# Fitting a nanobody to a DUF3892 protein

How does a binder grip a surface where greasy side chains lie among charged ones and backbone groups? Burying carbon pays, but every polar group stripped of water needs a new partner. We face this problem with a nanobody and a DUF3892 domain-containing protein from Pseudorhodoferax.

The target sequence: MAEYRVTALRYVNQELIAVLMGQAAGSGGDWTQEPQEARVPEVVARIEAGDTVRALLRDGSQVDVGPALKVVTDEQGHKTLALDNAPSDCLELSDLERF

The starting nanobody: EVQLVESGGGLVEAGGSLRLSCVASGLDFNFWYMAWFRQVPGQEREFVSHIGMTNGNTYYADSVKGRFTISRDNAKNAMYLQMNELKPDDTAVYYCAAWFVSSSGFESAENYDFWGQGTQVTVSS

Predicted starting complex, target first:
Amino acid sequence: MAEYRVTALRYVNQELIAVLMGQAAGSGGDWTQEPQEARVPEVVARIEAGDTVRALLRDGSQVDVGPALKVVTDEQGHKTLALDNAPSDCLELSDLERF
Amino acid sequence: EVQLVESGGGLVEAGGSLRLSCVASGLDFNFWYMAWFRQVPGQEREFVSHIGMTNGNTYYADSVKGRFTISRDNAKNAMYLQMNELKPDDTAVYYCAAWFVSSSGFESAENYDFWGQGTQVTVSS
């Protein structure tokens, strides 16, 4: 079972184009593959293949494993990403750090 | 509270070697990129070396490439800098630094979130 984690986002003209994504070794902080740039279609493919992709949430020095990402469709019919969390959580994917 | 503590500095003759250590508390190295910078009084901090989250992702300033080796031990929350063939121009206070993500680059000191207090390295001719 593969789990991936996203630490940061890259936008161009307000469109998400890439993330920093690594592969987790387990439930802790260890990596089997350290974060590297991955384009949105690659991340979509991982999720659609049944892998889990989660956000890493940073507050100062503290880093927590956050909600999973899900595939959504934008107004132009293109697949992109959003957090799979309750609306009451008040956390959006766009709140993550940029690279 | 985050603390990065450098050690291993000292006085050494040109051509000699030193090994610096940086031990962290209050942050988990598994989530942090690490680097060494150095500073001579009256000058800005100069990039020395960067290491990603594993030992396989390293980068060096041209002035130290081939002489210095950066490494990390995430189980001990420690980073190291092996400095060989030291030159008087290597004399400086050496700082370890940590950052989560950078939008511009690992060579720019302003992108780093946490810093150690520094350890003095003095290379005599």
């Amino acid at each position: 079972m593969a789990e991936y984690r996203v630490t940061a986002l890259r936008y161009v003209n307000q469109e998400l184009i890439a993330v920093l994504m690594g592969q987790a070794a387990g439930s802790g902080g260890d990596w089997t593959q350290e974060p590297q740039e991955a384009r949105v279609p690659e991340v979509v493919a991982r999720i659609e293949a049944g892998d889990t992709v989660r956000a890493l949430l940073r507050d100062g020095s503290q880093v927590d494993v956050g909600p999973a990402l899900k595939v959504v469709t934008d107004e132009q019919g293109h697949k992109t990403l959003a957090l799979d969390n309750a609306p009451s959580d008040c956390l959006e994917l766009s709140d993550l750090e940029r690279f | 509270e985050v603390q990065l503590v450098e050690s291993g500095g000292g006085l050494v003759e040109a051509g000699g070697s030193l090994r610096l250590s940086c031990v962290a508390s209050g942050l988990d190295f598994n989530f942090w990129y690490m680097a060494w910078f150095r500073q001579v009084p009256g000058q800005e901090r100069e990039f020395v070396s960067h290491i990603g989250m594993t030992n396989g992702n390293t980068y060096y300033a041209d002035s130290v490439k081939g002489r210095f080796t950066i490494s990390r031990d995430n189980a001990k929350n420690a980073m190291y800098l092996q400095m060989n063939e030291l030159k008087p121009d290597d004399t400086a206070v050496y700082y370890c630094a940590a950052w989560f993500v950078s939008s511009s680059g690992f060579e720019s000191a302003e992108n780093y979130d946490f810093w150690g207090q520094g350890t003095q390295v003095t290379v005599s001719s």

Every structure and outcome here is computed, with nothing measured at the bench. Residues are numbered sequentially along each chain, without an antibody numbering scheme. Each variant is compared with its parent, the best design so far.

## 1. T54R/F100L

We begin with T54R/F100L, predicted to reduce affinity sharply. In the parent, CDR2's Thr54 hydrogen-bonds to target Glu34, while CDR3's Phe100 rests against target Thr7, Arg58, Val63 and Glu97. The variant has no reliable pose, and we cannot yet divide the blame.

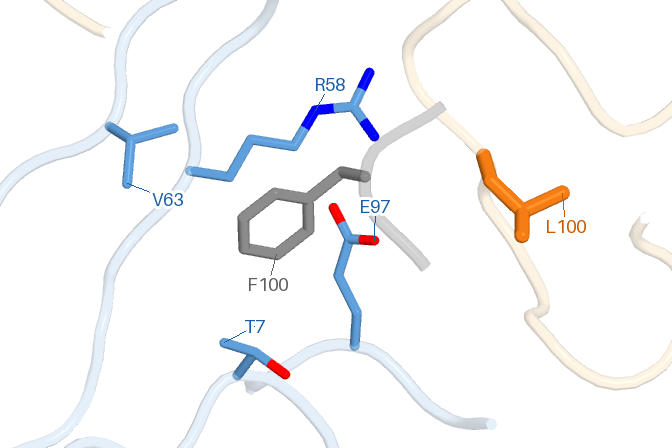
F100L is overlaid on the parent's pose near target Thr7, Arg58, Val63 and Glu97, with the old side chain gray, the new orange and the target blue. Only one of the repeated predictions is pictured each time, with dashes for its possible hydrogen bonds; the text follows the consensus of the predictions, so the two can differ.

## 2. F31L/F100S

With F31L/F100S, predicted affinity sinks far below the parent's. Phe31, in CDR1, normally lies against target Gly29, Trp31, Leu56 and Val63. Removing both rings plausibly costs too much buried surface, though no dependable pose emerges to show it.

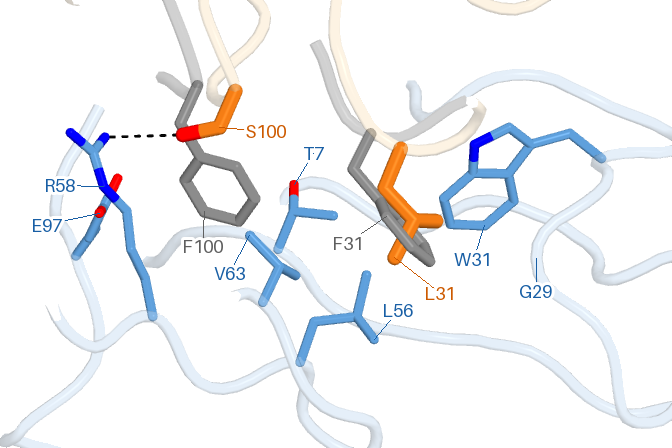
F31L/F100S is shown with target Thr7, Trp31, Leu56, Arg58 and Val63.

## 3. W32V/S102L

The nanobody bearing W32V/S102L is expected to stick about as well as the parent. In CDR1, valine gives up Trp32's packing on target Arg58 and Ser61. In CDR3, position 102 merely grazes target Leu20 instead of Phe99. Binder Asp113 loses its salt bridge to target Arg58 and Phe100 loses some packing, but binder Asp28 engages target Ser61 through Val63, perhaps compensating.

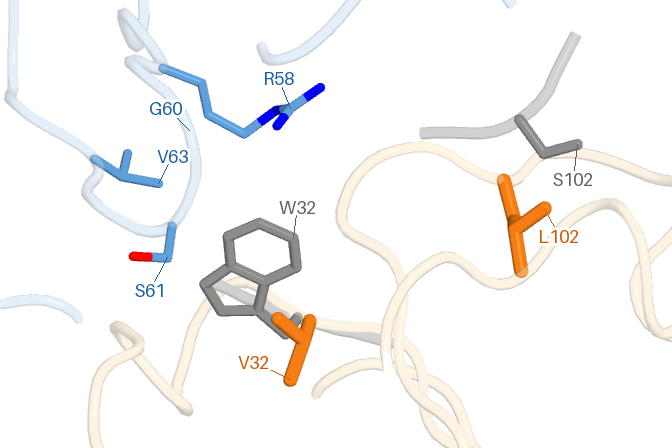
W32V/S102L is shown with target Arg58, Ser61 and Val63.

## 4. T54S

The T54S variant associates about as readily as the parent in the prediction. Serine keeps the hydroxyl yet only brushes target Glu34, and binder Asn30 loses its hydrogen bond to target Asp30. These bonds appear dispensable here.

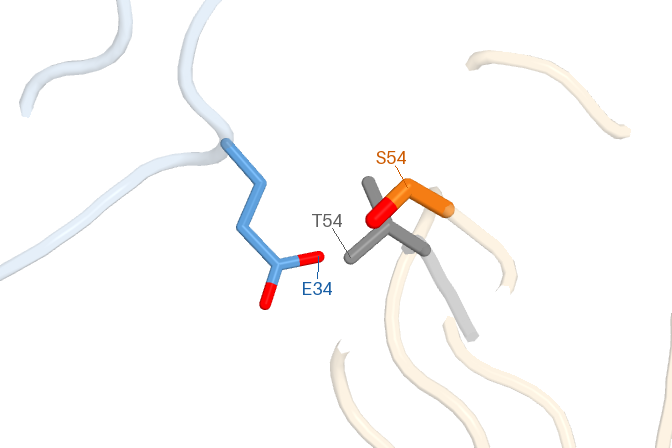
T54S is shown beside target Glu34.

## 5. F31Y/F114N

Following F31Y/F114N, modelled binding is essentially unchanged. Tyrosine retains the packing of binder Phe31. In CDR3, asparagine gives up Phe114's contact with target Ser61, and binder Trp32 leaves target Arg58, apparently at little net cost.

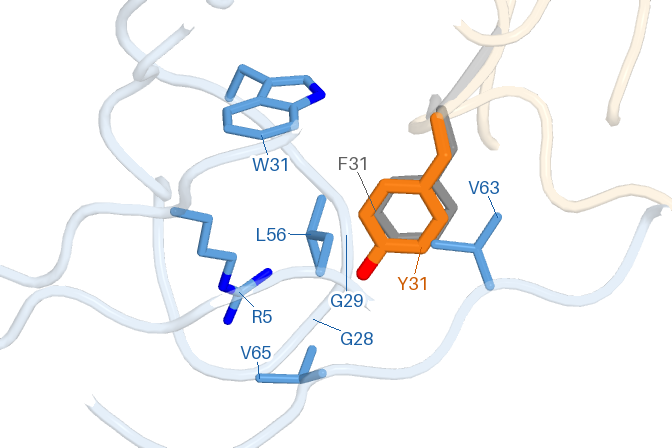
F31Y is shown with target Gly29, Trp31, Leu56 and Val63.

## 6. F100L

On its own, F100L is predicted to reduce affinity. The ring's contacts with target Thr7, Arg58, Val63 and Glu97 give way to an uncertain pose. Branched leucine may fit poorly where a flat ring lay. The drop is smaller than in variant 1, suggesting that T54R added harm there.

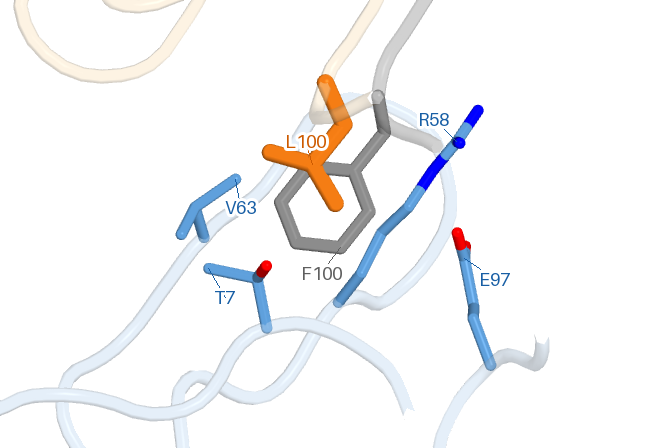
F100L is shown with target Thr7, Arg58, Val63 and Glu97.

## 7. W32D/S102I

For W32D/S102I, computed affinity falls far below the parent's, and no trustworthy pose remains. Both positions tolerated substitution in variant 3. Placing a charge where binder Trp32 packed on target Arg58 and Ser61 may be costly, but isoleucine could also be responsible.

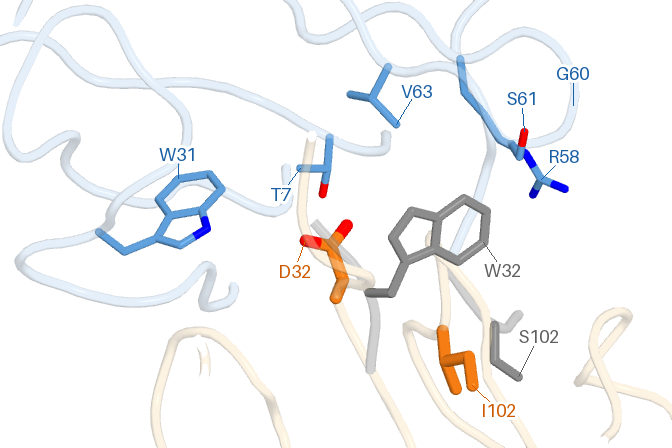
W32D/S102I is overlaid on the parent's pose near target Arg58, Ser61 and Val63.

## 8. F100T

The binder carrying F100T should hold about as well as the parent, by prediction. Threonine loses the ring's packing on target Thr7 and Val63, but still touches Arg58 and hydrogen-bonds to both Arg58 and Glu97. Polar bonds can apparently replace lost surface here, an option leucine's side chain lacks.

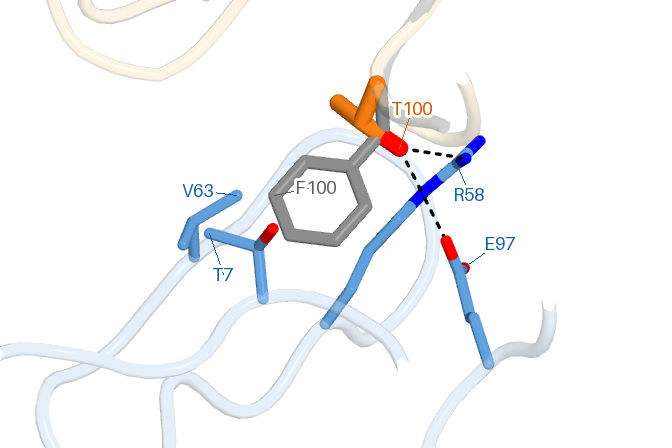
F100T is shown with target Thr7, Arg58, Val63 and Glu97.

## 9. D28S

The D28S variant is predicted to associate more readily than the parent. In CDR1, Asp28 had no lasting contact. Serine pairs backbone to backbone with target Ser61, packs on Val63 and hydrogen-bonds to its backbone, while binder Gly26 gains a backbone bond to target Gln62. A small, uncharged residue probably lets the loop settle along this strand. We carry D28S forward.

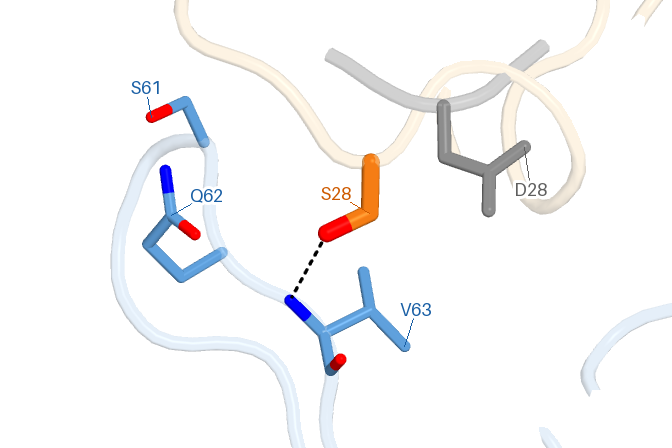
D28S is shown with target Ser61, Gln62 and Val63.

## 10. F31Y

After F31Y, the modelled complex binds much as before. The ring keeps its packing and the new hydroxyl reaches target Arg5, while binder Ser103 loses touch with target Leu20. The added hydrogen bond may only repay the water it displaces.

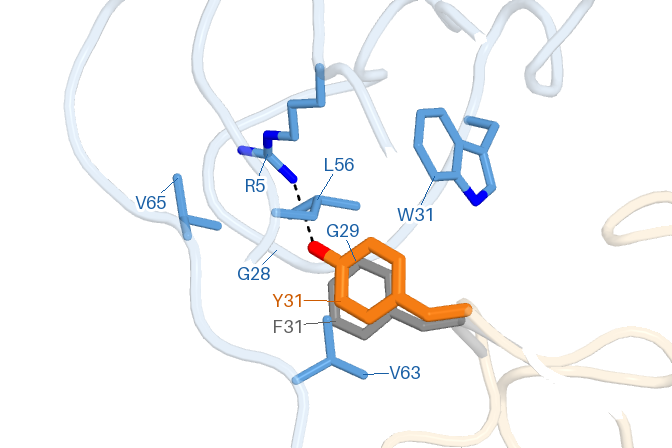
F31Y is shown with target Arg5, Trp31, Leu56 and Val63.

## 11. F31V

We next have F31V, predicted to lower affinity. Valine still touches target Trp31 and Val63 but misses Gly29 and Leu56. Binder Gly26, Leu27 and Ser28 also lose contacts with target Ser61 and Gln62, so the ring seems to brace the surrounding loop.

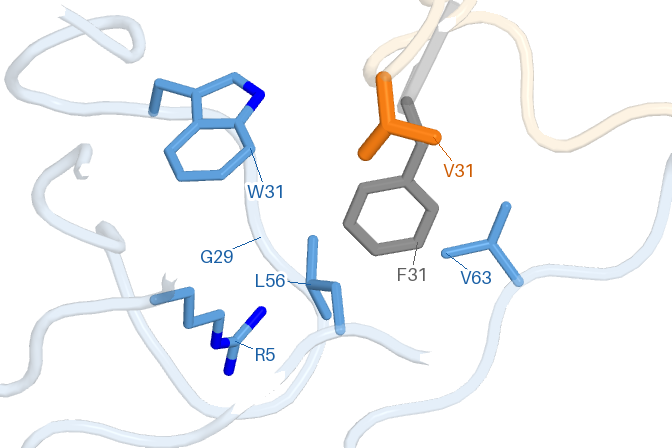
F31V is shown with target Gly29, Trp31, Leu56 and Val63.

## 12. S28T

With S28T, predicted affinity rises above the parent's. Of serine's contacts, threonine keeps only the hydrogen bond to target Val63's backbone. Binder Asn30 and Phe31 leave target Gly29, while binder Thr54 meets target Trp31 and framework Asn74 bonds to target Asp30. The extra methyl may reseat the loop, though the contacts do not clearly explain the gain. This becomes the parent.

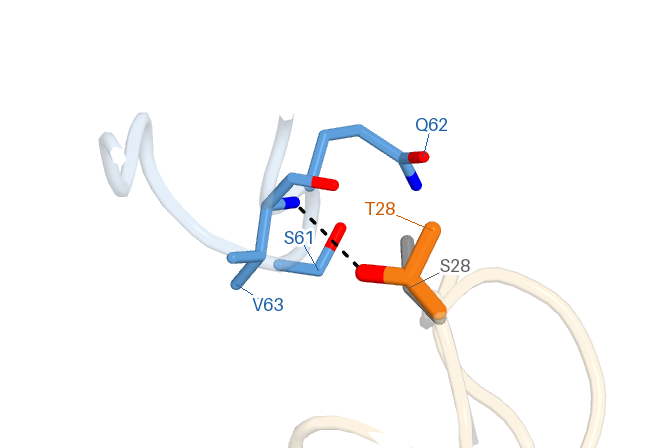
S28T is shown with target Ser61, Gln62 and Val63.

## 13. F31Y

On this parent, F31Y is expected to stick less well. Tyrosine again bonds to target Arg5, and it touches Gly29 while losing Phe31's contact with Val65. Binder Trp32 leaves target Val63, and the Asn74 bond disappears. A previously tolerated hydroxyl seems to disturb the arrangement that came with Thr28.

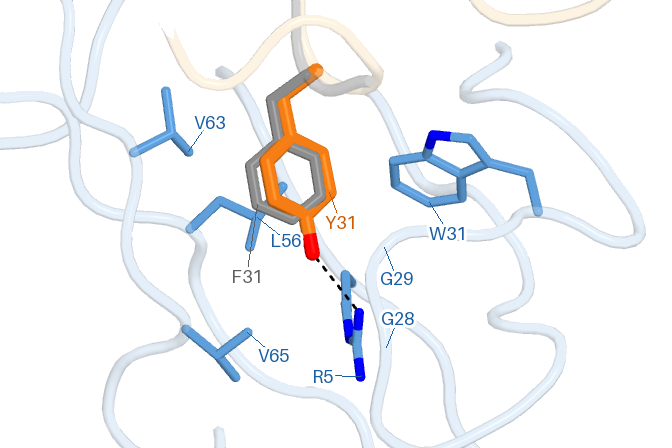
F31Y is shown with target Arg5, Gly29, Trp31, Val63 and Val65.

## 14. T28F

The T28F variant associates far less readily in the prediction. Phenylalanine cannot make threonine's hydrogen bond to target Val63 and lies against target Gly29 instead. Binder Gly26, Leu27 and Trp32 all lose contacts, suggesting that the bulky ring pries CDR1 from the strand.

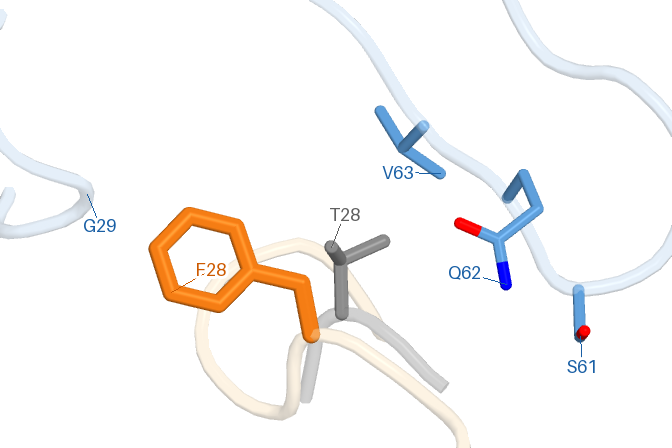
T28F is shown with target Gly29, Ser61, Gln62 and Val63.

## 15. G26I/G52N

Following G26I/G52N, predicted binding is severely impaired, with no convincing pose. In the parent, Gly26 makes backbone bonds to target Ser61 and Gln62, and CDR2's Gly52 skims target Glu34. Glycine permits tight spacing and unusual backbone angles, so either substitution could distort its loop.

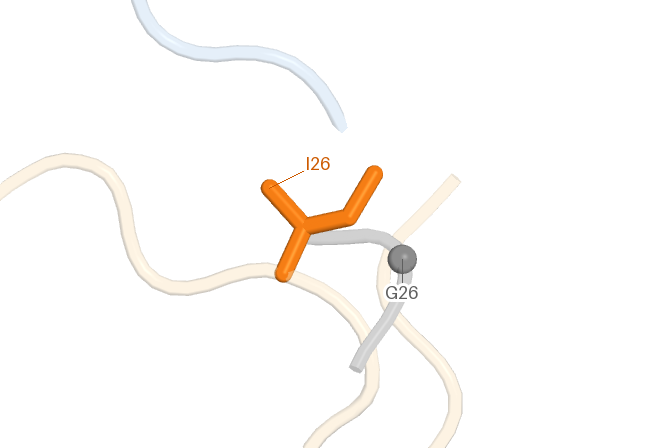
G26I is shown with no target residue near enough to draw.

## 16. W32F/F100Y

The pair W32F/F100Y is predicted to enhance affinity. Phe32 still packs on target Ser61 and Val63, but loses tryptophan's contact with Arg58 and its bond to Ser61's backbone. Tyr100 keeps the ring against target Arg58, Val63 and Glu97, and adds packing on Thr7 and a hydrogen bond to its backbone. Binder Thr28 also packs on target Val63. Tyrosine plausibly suits this mixed patch, but neither substitution is tested alone. Both go forward.

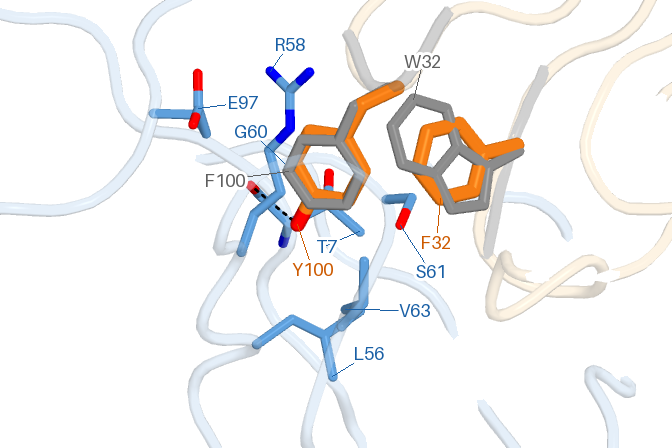
W32F/F100Y is shown with target Thr7, Arg58, Ser61, Val63 and Glu97.

## 17. Y100Q/D113T

With Y100Q/D113T, computed affinity drops far below the parent's. Glutamine keeps only target Arg58, through packing and a backbone bond, abandoning Thr7, Val63 and Glu97. Threonine removes Asp113's salt bridge to that arginine, and binder Phe32 leaves target Val63. The losses probably compound, but we cannot separate them.

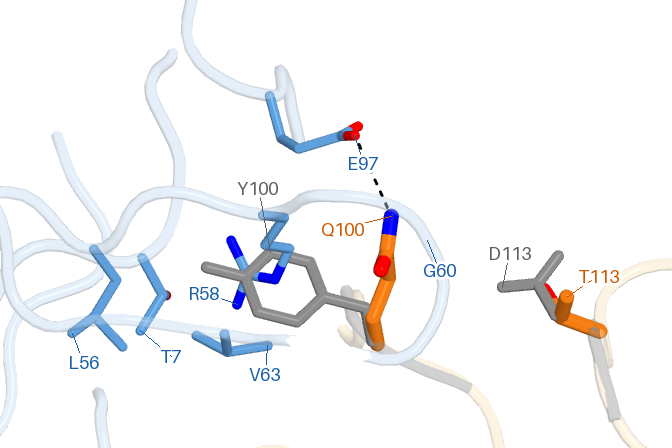
Y100Q/D113T is shown with target Thr7, Arg58, Val63 and Glu97.

## What this target wants

The best design is variant 16, carrying D28T/W32F/F100Y, with a confidently modelled interface and predicted binding far better than at the start.

Its sequence: EVQLVESGGGLVEAGGSLRLSCVASGLTFNFFYMAWFRQVPGQEREFVSHIGMTNGNTYYADSVKGRFTISRDNAKNAMYLQMNELKPDDTAVYYCAAWYVSSSGFESAENYDFWGQGTQVTVSS

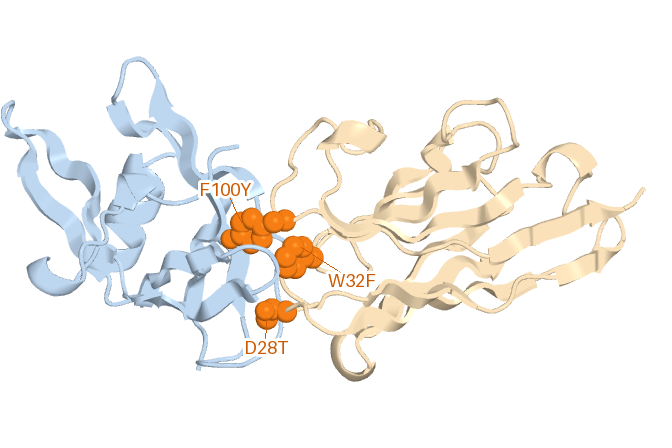
The final complex shows the target in pale blue, the binder in pale orange and the side chains changed from the start as orange spheres.

The predictions favor a CDR1 lying close along target Ser61, Gln62 and Val63, with a small hydroxyl residue at binder position 28, preferably threonine. They favor phenylalanine at binder position 31, against target Trp31, Leu56 and Val63. Phe32 and Tyr100 do best as a pair, with the tyrosine offering both a ring and a hydrogen bond to the patch around target Thr7, Arg58 and Glu97.

Supporting these, binder Met53, Thr54 and Asn57 surround target Glu34, and binder Asp113 pairs with target Arg58, although their individual worth is less certain.

On the binder, the predictions argue against bulk at 28, valine or tyrosine at 31 in the later designs, and leucine at 100. More tentatively, since these come from paired substitutions, they discourage aspartate at 32, arginine at 54 and replacing the glycines at 26 and 52.